Student: A phenylalanine on a helix of this PemK-like protein from Eubacteriales is ringed by binder side chains. What can mutations teach us about this site?
The target is MITEGEIWLVNFPFEENPNQFLPRPVIVLNVDLPQILSTKVTKHDPRATDRYDTPIQYWKEANLKYPSTARVSKTVPLKLSNFIHFIGRANFNDLLKIQEMYTEFFFKHM
The starting minibinder is MSEKEEILRELARKIEINRELFKKLRKYFEELQEEKRKNPGSPRLENLLVIVAALLNIVYNRIKSYQEAYRAVRR

Predicted complex (target, then binder):
């Protein structure tokens, strides 16, 4: 149903208050039900203060309306109940780069 | 050296790097499982196990993709 590289609108948790959610697009990095590891997507440019912010190069074919950034530092496991509706599918090269950046992020902050 | 040989060498390098990464993640996963036995019900340990399992899956699939690309180029 949900697979790696898909982009969905989801109810995304706040870091400060994880019982509160806001609708945000995400890119799915890995599916191991009931856990769906997902990275927040934003229309803002990569931040100079976060080296792991990763531009989504092929955002048009992924059905995003604006040039977008994967906020790798905002990667969380989600459940099916968080997923609202399908948006598109990331180009494989974008998915691979985001997965690589998250792996680096994890080891740097572990 | 041909372009084909360069591509094959780069793919082999990526495979080796990711195999080493997989070994590190696997060792870390085993350490987390042991820690969970000592501290059952820790939300932090449960979350870490989920993330490391996902990373193991991601890295494993990356190795498989590079191996398939290697075989396709070598042909």
């Amino acid at each position: 149903m949900i697979t790696e590289g898909e982009i969905w609108l989801v109810n995304f948790p706040f870091e400060e208050n994880p019982n509160q959610f806001l609708p945000r697009p995400v890119i799915v990095l890995n599916v191991d039900l009931p856990q769906i590891l997902s990275t927040k997507v934003t229309k803002h440019d990569p931040r100079a203060t976060d080296r792991y912010d990763t531009p989504i190069q092929y955002w048009k074919e992924a059905n995003l309306k604006y040039p977008s950034t994967a906020r790798v530092s905002k990667t969380v496991p989600l459940k099916l109940s968080n997923f609202i509706h399908f948006i598109g599918r990331a180009n494989f090269n974008d998915l691979l780069k985001i997965q690589e950046m998250y792996t680096e992020f994890f080891f740097k902050h572990m | 050296m041909s372009e084909k040989e360069e591509i094959l060498r780069e793919l082999a390098r990526k495979i080796e790097i990711n195999r080493e990464l997989f070994k590190k993640l696997r060792k870390y996963f085993e350490e987390l499982q042991e820690e969970k036995r000592k501290n059952p019900g820790s939300p932090r340990l449960e979350n870490l196990l989920v993330i490391v399992a996902a990373l193991l899956n991601i890295v494993y699939n990356r190795i498989k993709s590079y191996q398939e690309a290697y075989r396709a180029v070598r042909r």

Tutor: Binder helix 1 lies against target Phe106 and Phe107, while helix 2 reaches from Phe106 to the neighbouring strands. However plausible, all structures and binding effects here are computed, not measured.

Student: Is binder mutation p.Leu25Phe/p.Tyr28Arg/p.Val50His expected to enhance or reduce affinity?

Tutor: It is expected to reduce it greatly. Phe25 touches more of the target helix, but Arg28 trades packing on target Phe106 and Met110 for a backbone hydrogen bond, and His50 loses target Pro77. Lost nonpolar contact may be responsible.

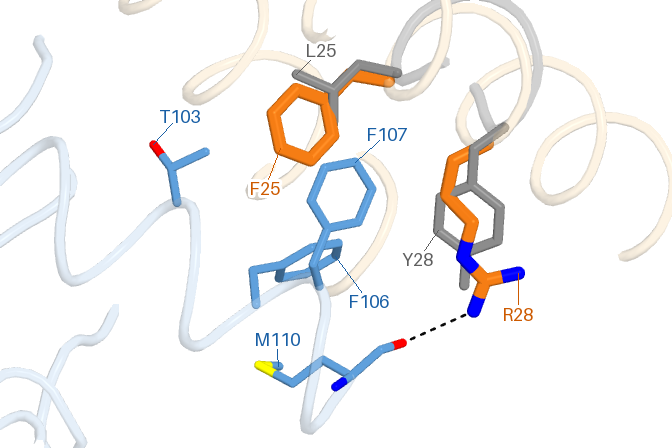
Binder p.Leu25Phe/p.Tyr28Arg near target Phe106, Phe107 and Met110, with old side chains gray, new ones orange and target residues blue. Only one of the repeated predictions is pictured each time, with dashes for its possible hydrogen bonds; the text counts only contacts that most of the models share.

Student: Is binding gained or reduced with p.Glu20Asp/p.Ala54Gly/p.Asn57Asp?

Tutor: Sharply reduced, in the prediction. Position 20 stays out of contact, Gly54 loses target Leu37, and Asp57 hydrogen-bonds to target Asn30 but sits near the like-charged Glu4. Lost packing and repulsion could both contribute.

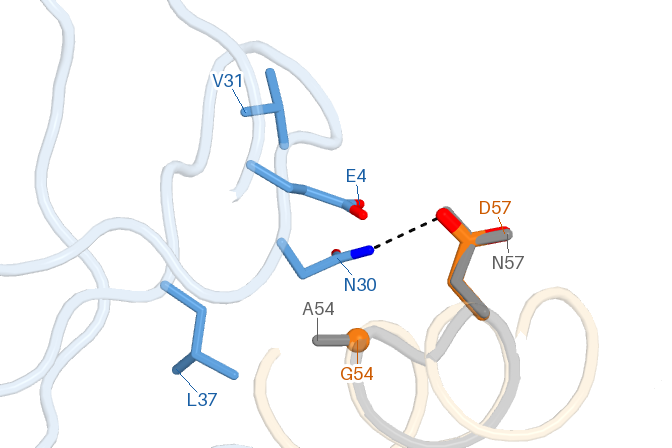
Binder p.Ala54Gly/p.Asn57Asp near target Glu4, Asn30 and Leu37.

Student: How would you sort p.Glu30Lys/p.Ile58Met/p.Tyr66Phe: stronger binder, weaker binder or no change?

Tutor: Predicted stronger, so it becomes the best design so far and the base for further mutations. Lys30 makes no steady contact, and Met58 keeps target Leu29, Asn30 and Gln99. Phe66 exchanges a hydrogen bond to target Glu100 for packing on Leu96, and binder Asn61 now bonds to target Glu4. No single mutation can take the credit.

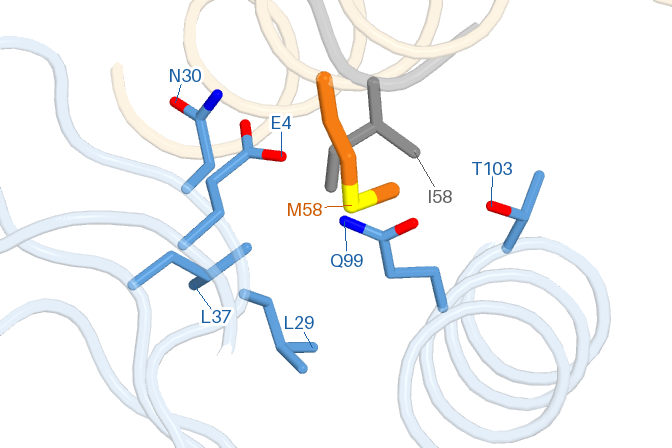
Binder p.Ile58Met near target Leu29, Asn30 and Gln99.

Student: True or false: p.Ala54Gly alone weakens binding.

Tutor: True, and the predicted drop is large. The alanine's methyl rests on target Leu37, whereas glycine only grazes Asn30 and Asp32. Glycine probably leaves a gap and loosens helix 2.

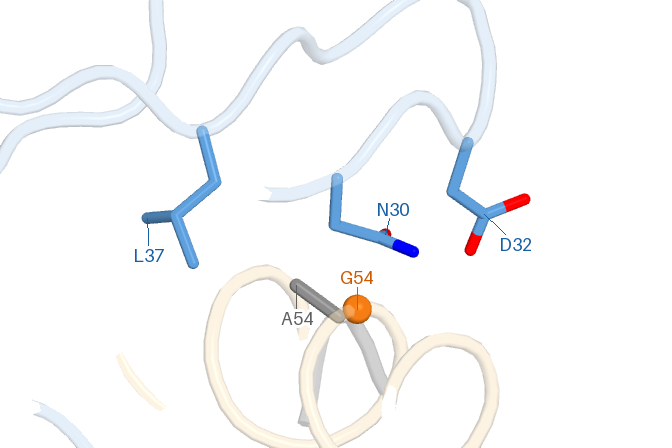
Binder p.Ala54Gly near target Asn30, Asp32 and Leu37.

Student: Would p.Arg62Val be a gain or a loss?

Tutor: Neither, as modelled, so it is not kept. Valine packs on target Leu96 as arginine does. Binder Asn61 loses its bond to target Glu4, while binder Lys14 gains a salt bridge with target Glu100, perhaps compensating.

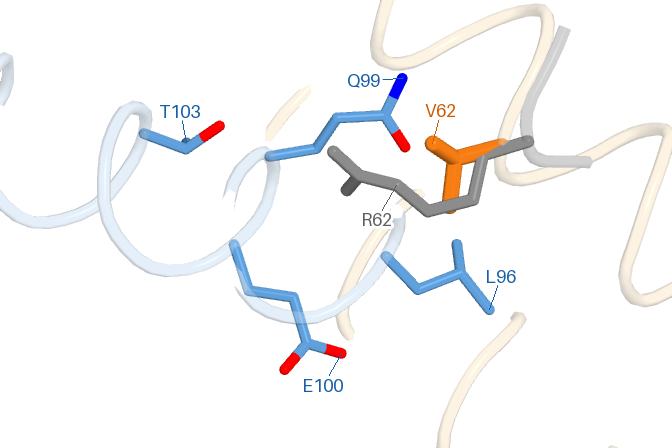
Binder p.Arg62Val near target Leu96 and Glu100.

Student: Should p.Ala53Gly/p.Asn61Phe/p.Phe66Tyr raise or lower affinity?

Tutor: It is expected to lower it. Gly53 loses a faint touch on target Asp32, Phe61 cannot hydrogen-bond to target Glu4, and Tyr66 leaves target Leu96 to bond with Glu100 again. Binder Ala54 also slips off target Leu37, suggesting a poorer fit for helix 2.

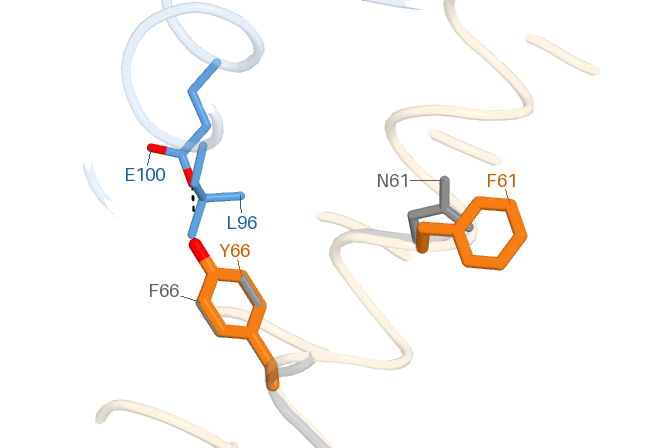
Binder p.Asn61Phe/p.Phe66Tyr near target Leu96 and Glu100, with the old binder laid onto the new pose.

Student: With p.Arg62Glu, is binding gained or reduced?

Tutor: Computed binding is much reduced. Glutamate still touches target Leu96 but lies near Glu100, and the pose shifts. Since neutral valine is tolerated here, charge repulsion is the likely cause.

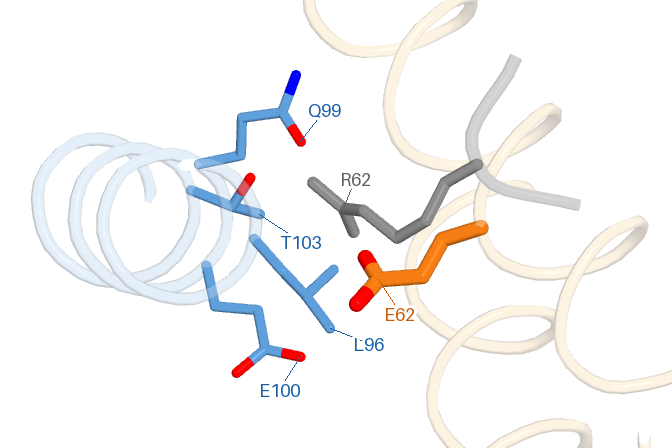
Binder p.Arg62Glu near target Leu96 and Glu100.

Student: Is p.Arg44Glu/p.Val50Ile/p.Met58Ile stronger, weaker or unchanged?

Tutor: Essentially unchanged in the model, and not kept. Position 44 stays out of contact, Ile50 retains target Gln35 and Pro77, and Ile58 keeps methionine's partners. These similar hydrophobic side chains seem to do much the same job.

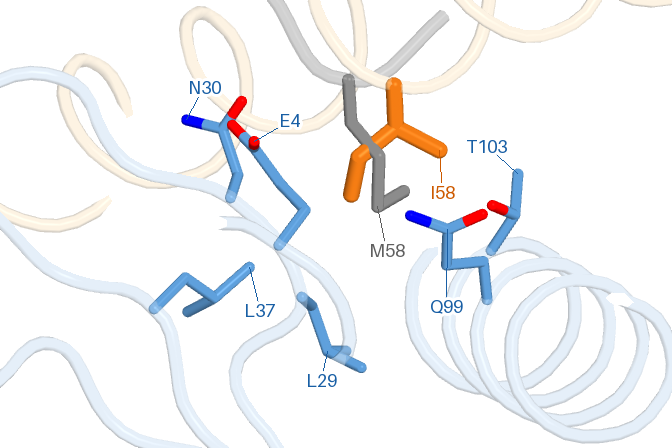
Binder p.Met58Ile near target Leu29, Asn30 and Gln99.

Student: True or false: p.Asn57His makes a weaker binder.

Tutor: True, by prediction. Histidine keeps the hydrogen bond to target Asn30, adds one to the Val31 backbone and touches Asp32. These added contacts do not explain the loss.

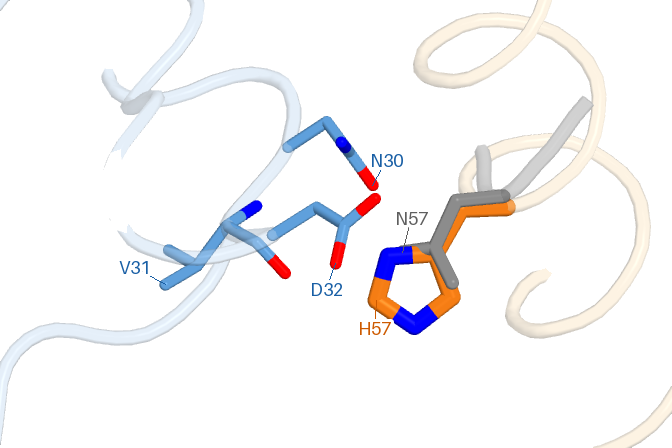
Binder p.Asn57His near target Asn30, Val31 and Asp32.

Student: Is p.Lys24Leu/p.Val50Ala/p.Ile51Val a gain or a loss?

Tutor: A heavy predicted loss, with no reliable placement of the binder. Beforehand, Lys24 rests on target Phe107, Val50 on Gln35 and Pro77, and Ile51 on Pro77, Tyr102 and Phe106. Shrinking two neighbours may leave that patch underfilled.

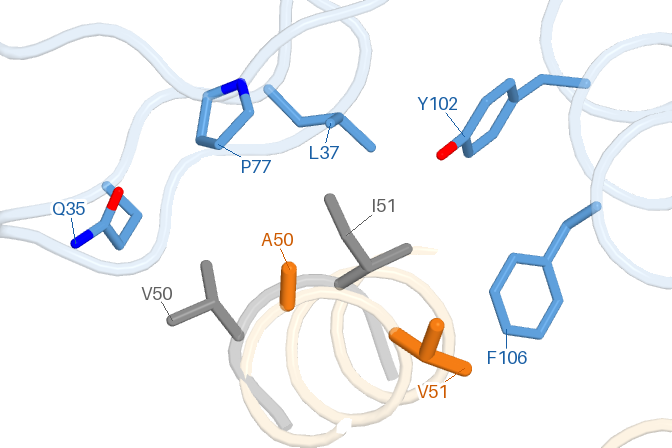
Binder p.Val50Ala/p.Ile51Val laid onto the earlier pose, near target Pro77, Tyr102 and Phe106.

Student: Do you expect p.Lys24Glu/p.Leu25Ala/p.Leu55Pro to enhance or reduce affinity?

Tutor: To reduce it severely, by prediction. Glu24 only brushes target Phe107, Ala25 offers that ring less surface, and Pro55 loses target Tyr102. Proline may also distort helix 2.

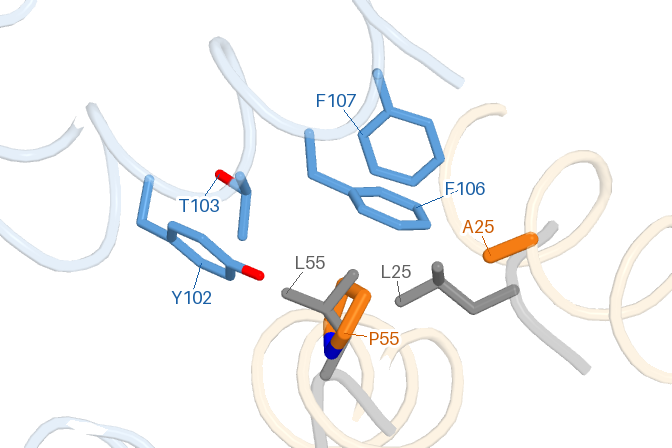
Binder p.Leu25Ala/p.Leu55Pro near target Tyr102, Phe106 and Phe107.

Student: Does p.Ile51Met gain binding or reduce it?

Tutor: It reduces modelled binding greatly. Methionine keeps target Pro77 and Phe106 and reaches Leu37, but leaves Tyr102. Isoleucine's branched shape apparently matters beyond being hydrophobic.

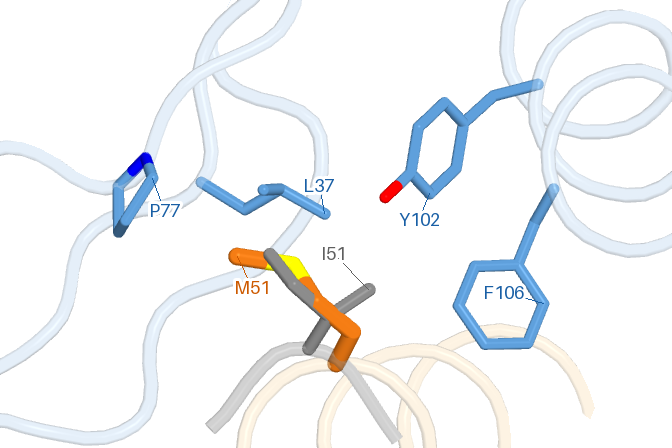
Binder p.Ile51Met near target Leu37, Pro77, Tyr102 and Phe106.

Student: Which bin takes p.Ala53Arg/p.Leu55Ala/p.Asn57Val: stronger, weaker or no change?

Tutor: Far weaker in the prediction, and the pose is uncertain. Arg53 adds bulk near target Asp32, Ala55 removes the leucine against target Tyr102 and Phe106, and valine's side chain cannot hydrogen-bond to target Asn30. Any of these could matter.

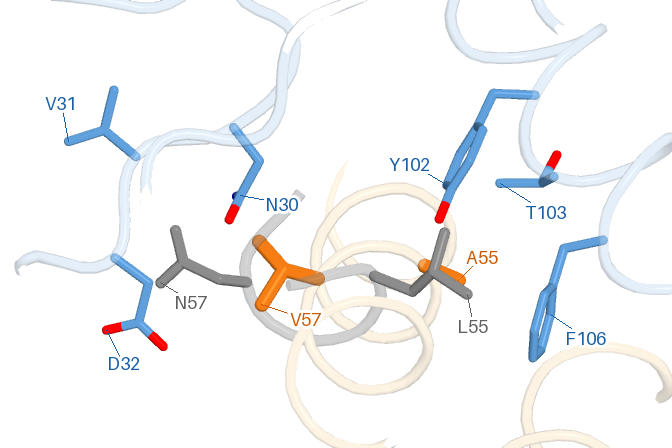
Binder p.Leu55Ala/p.Asn57Val near target Asn30, Tyr102 and Phe106.

Student: True or false: p.Leu21Phe/p.Met58Ile/p.Phe66Met weakens the binder.

Tutor: True, it is computed to be weaker. Phe21 keeps target Thr103 and Phe107, and Ile58 keeps its partners. Both Met66 and binder Arg62 come away from target Leu96, which may explain the decline, though this trial cannot separate the mutations.

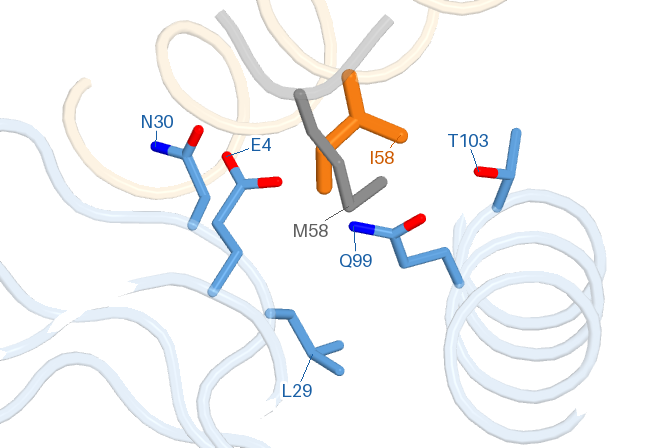
Binder p.Met58Ile near target Leu29, Asn30 and Gln99.

Student: Would p.Leu25Gly be a gain or a loss?

Tutor: A large loss is predicted. Leucine packs against target Phe107, which glycine hardly reaches, and binder Ile51 and Leu55 both lose target Tyr102. Leu25 probably helps seat both helices.

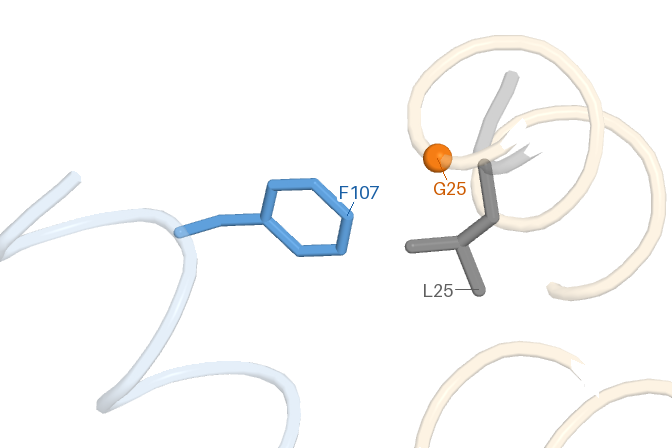
Binder p.Leu25Gly beside target Phe107.

Student: Is p.Met58Tyr expected to enhance or reduce affinity?

Tutor: It is expected to reduce it drastically, and no dependable pose emerges. The space among target Leu29, Asn30 and Gln99 accepts methionine or isoleucine, so a rigid aromatic ring is probably too bulky.

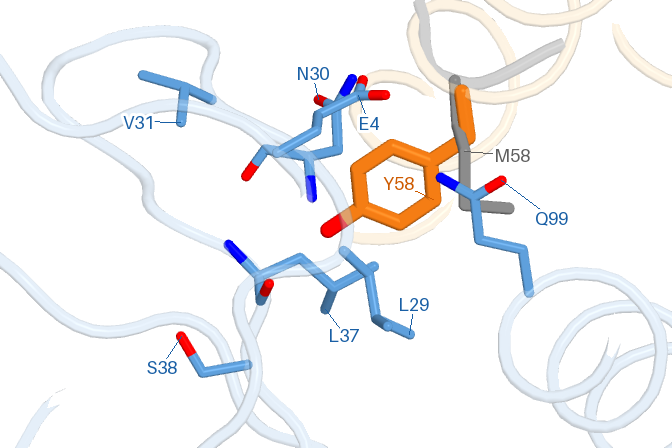
Binder p.Met58Tyr laid onto the earlier pose, near target Leu29, Asn30 and Gln99.

Student: Is binding gained or reduced with p.Leu21Arg?

Tutor: Gained, in the prediction, making this the best design so far. Arginine's long stem preserves leucine's packing on target Thr103 and Phe107, while its charged tip forms a salt bridge with Glu100. Binder Arg62 also leaves target Leu96 to pair with Glu100. Adding charge pairing while retaining that packing likely explains the gain.

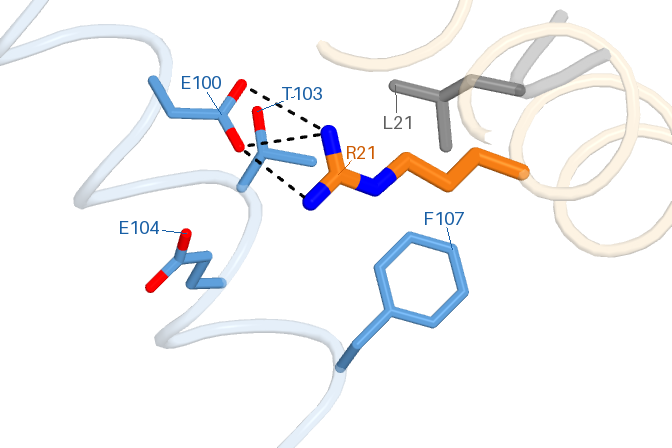
Binder p.Leu21Arg near target Glu100, Thr103 and Phe107.

Student: Where does p.Arg21Met/p.Tyr28Phe/p.Ala54Arg fall: stronger, weaker or unchanged?

Tutor: Predicted far weaker, without a trustworthy pose. Met21 cannot form the salt bridge, Phe28 drops a hydroxyl from the ring against target Phe106 and Met110, and Arg54 may crowd target Asn30 and Leu37. Their shares are unknown.

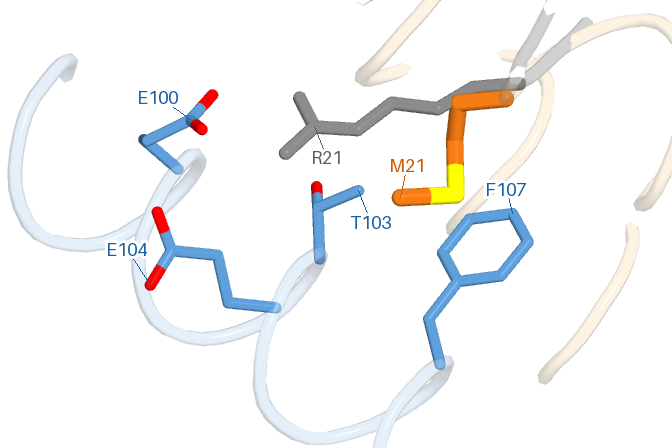
Binder p.Arg21Met laid onto the earlier pose, near target Glu100, Thr103 and Phe107.

Student: Which design is best overall?

Tutor: The one carrying p.Leu21Arg/p.Glu30Lys/p.Ile58Met/p.Tyr66Phe, predicted to bind far better than the start, with a confidently modelled interface.
Its sequence is MSEKEEILRELARKIEINRERFKKLRKYFKELQEEKRKNPGSPRLENLLVIVAALLNMVYNRIKSFQEAYRAVRR

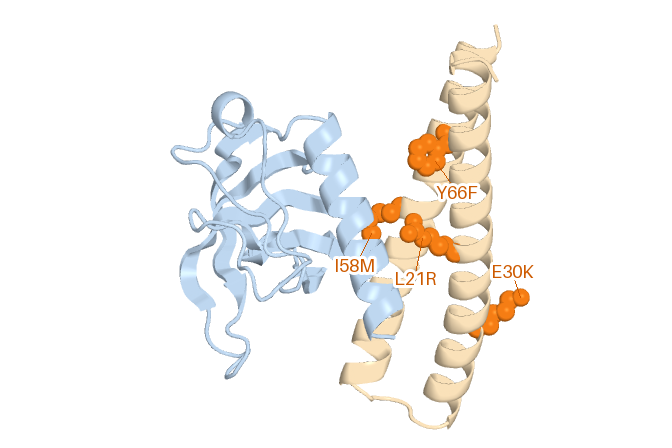
The final complex, with target pale blue, binder pale orange and side chains that differ from the start as orange spheres.

Student: So what does this target want from a binder?

Tutor: The predictions favor close nonpolar packing around target Tyr102, Phe106 and Phe107, supplied by binder Leu25, Tyr28, Ile51 and Leu55. Along the strands, they favor valine or isoleucine at binder position 50, alanine at 54, asparagine at 57, and methionine or isoleucine at 58. Target Glu100 suits a positive partner, especially arginine at binder position 21.

They disfavor glycine at 25 or 54, methionine at 51, histidine at 57, tyrosine at 58, and glutamate at 62, where it faces the target's own negative charge.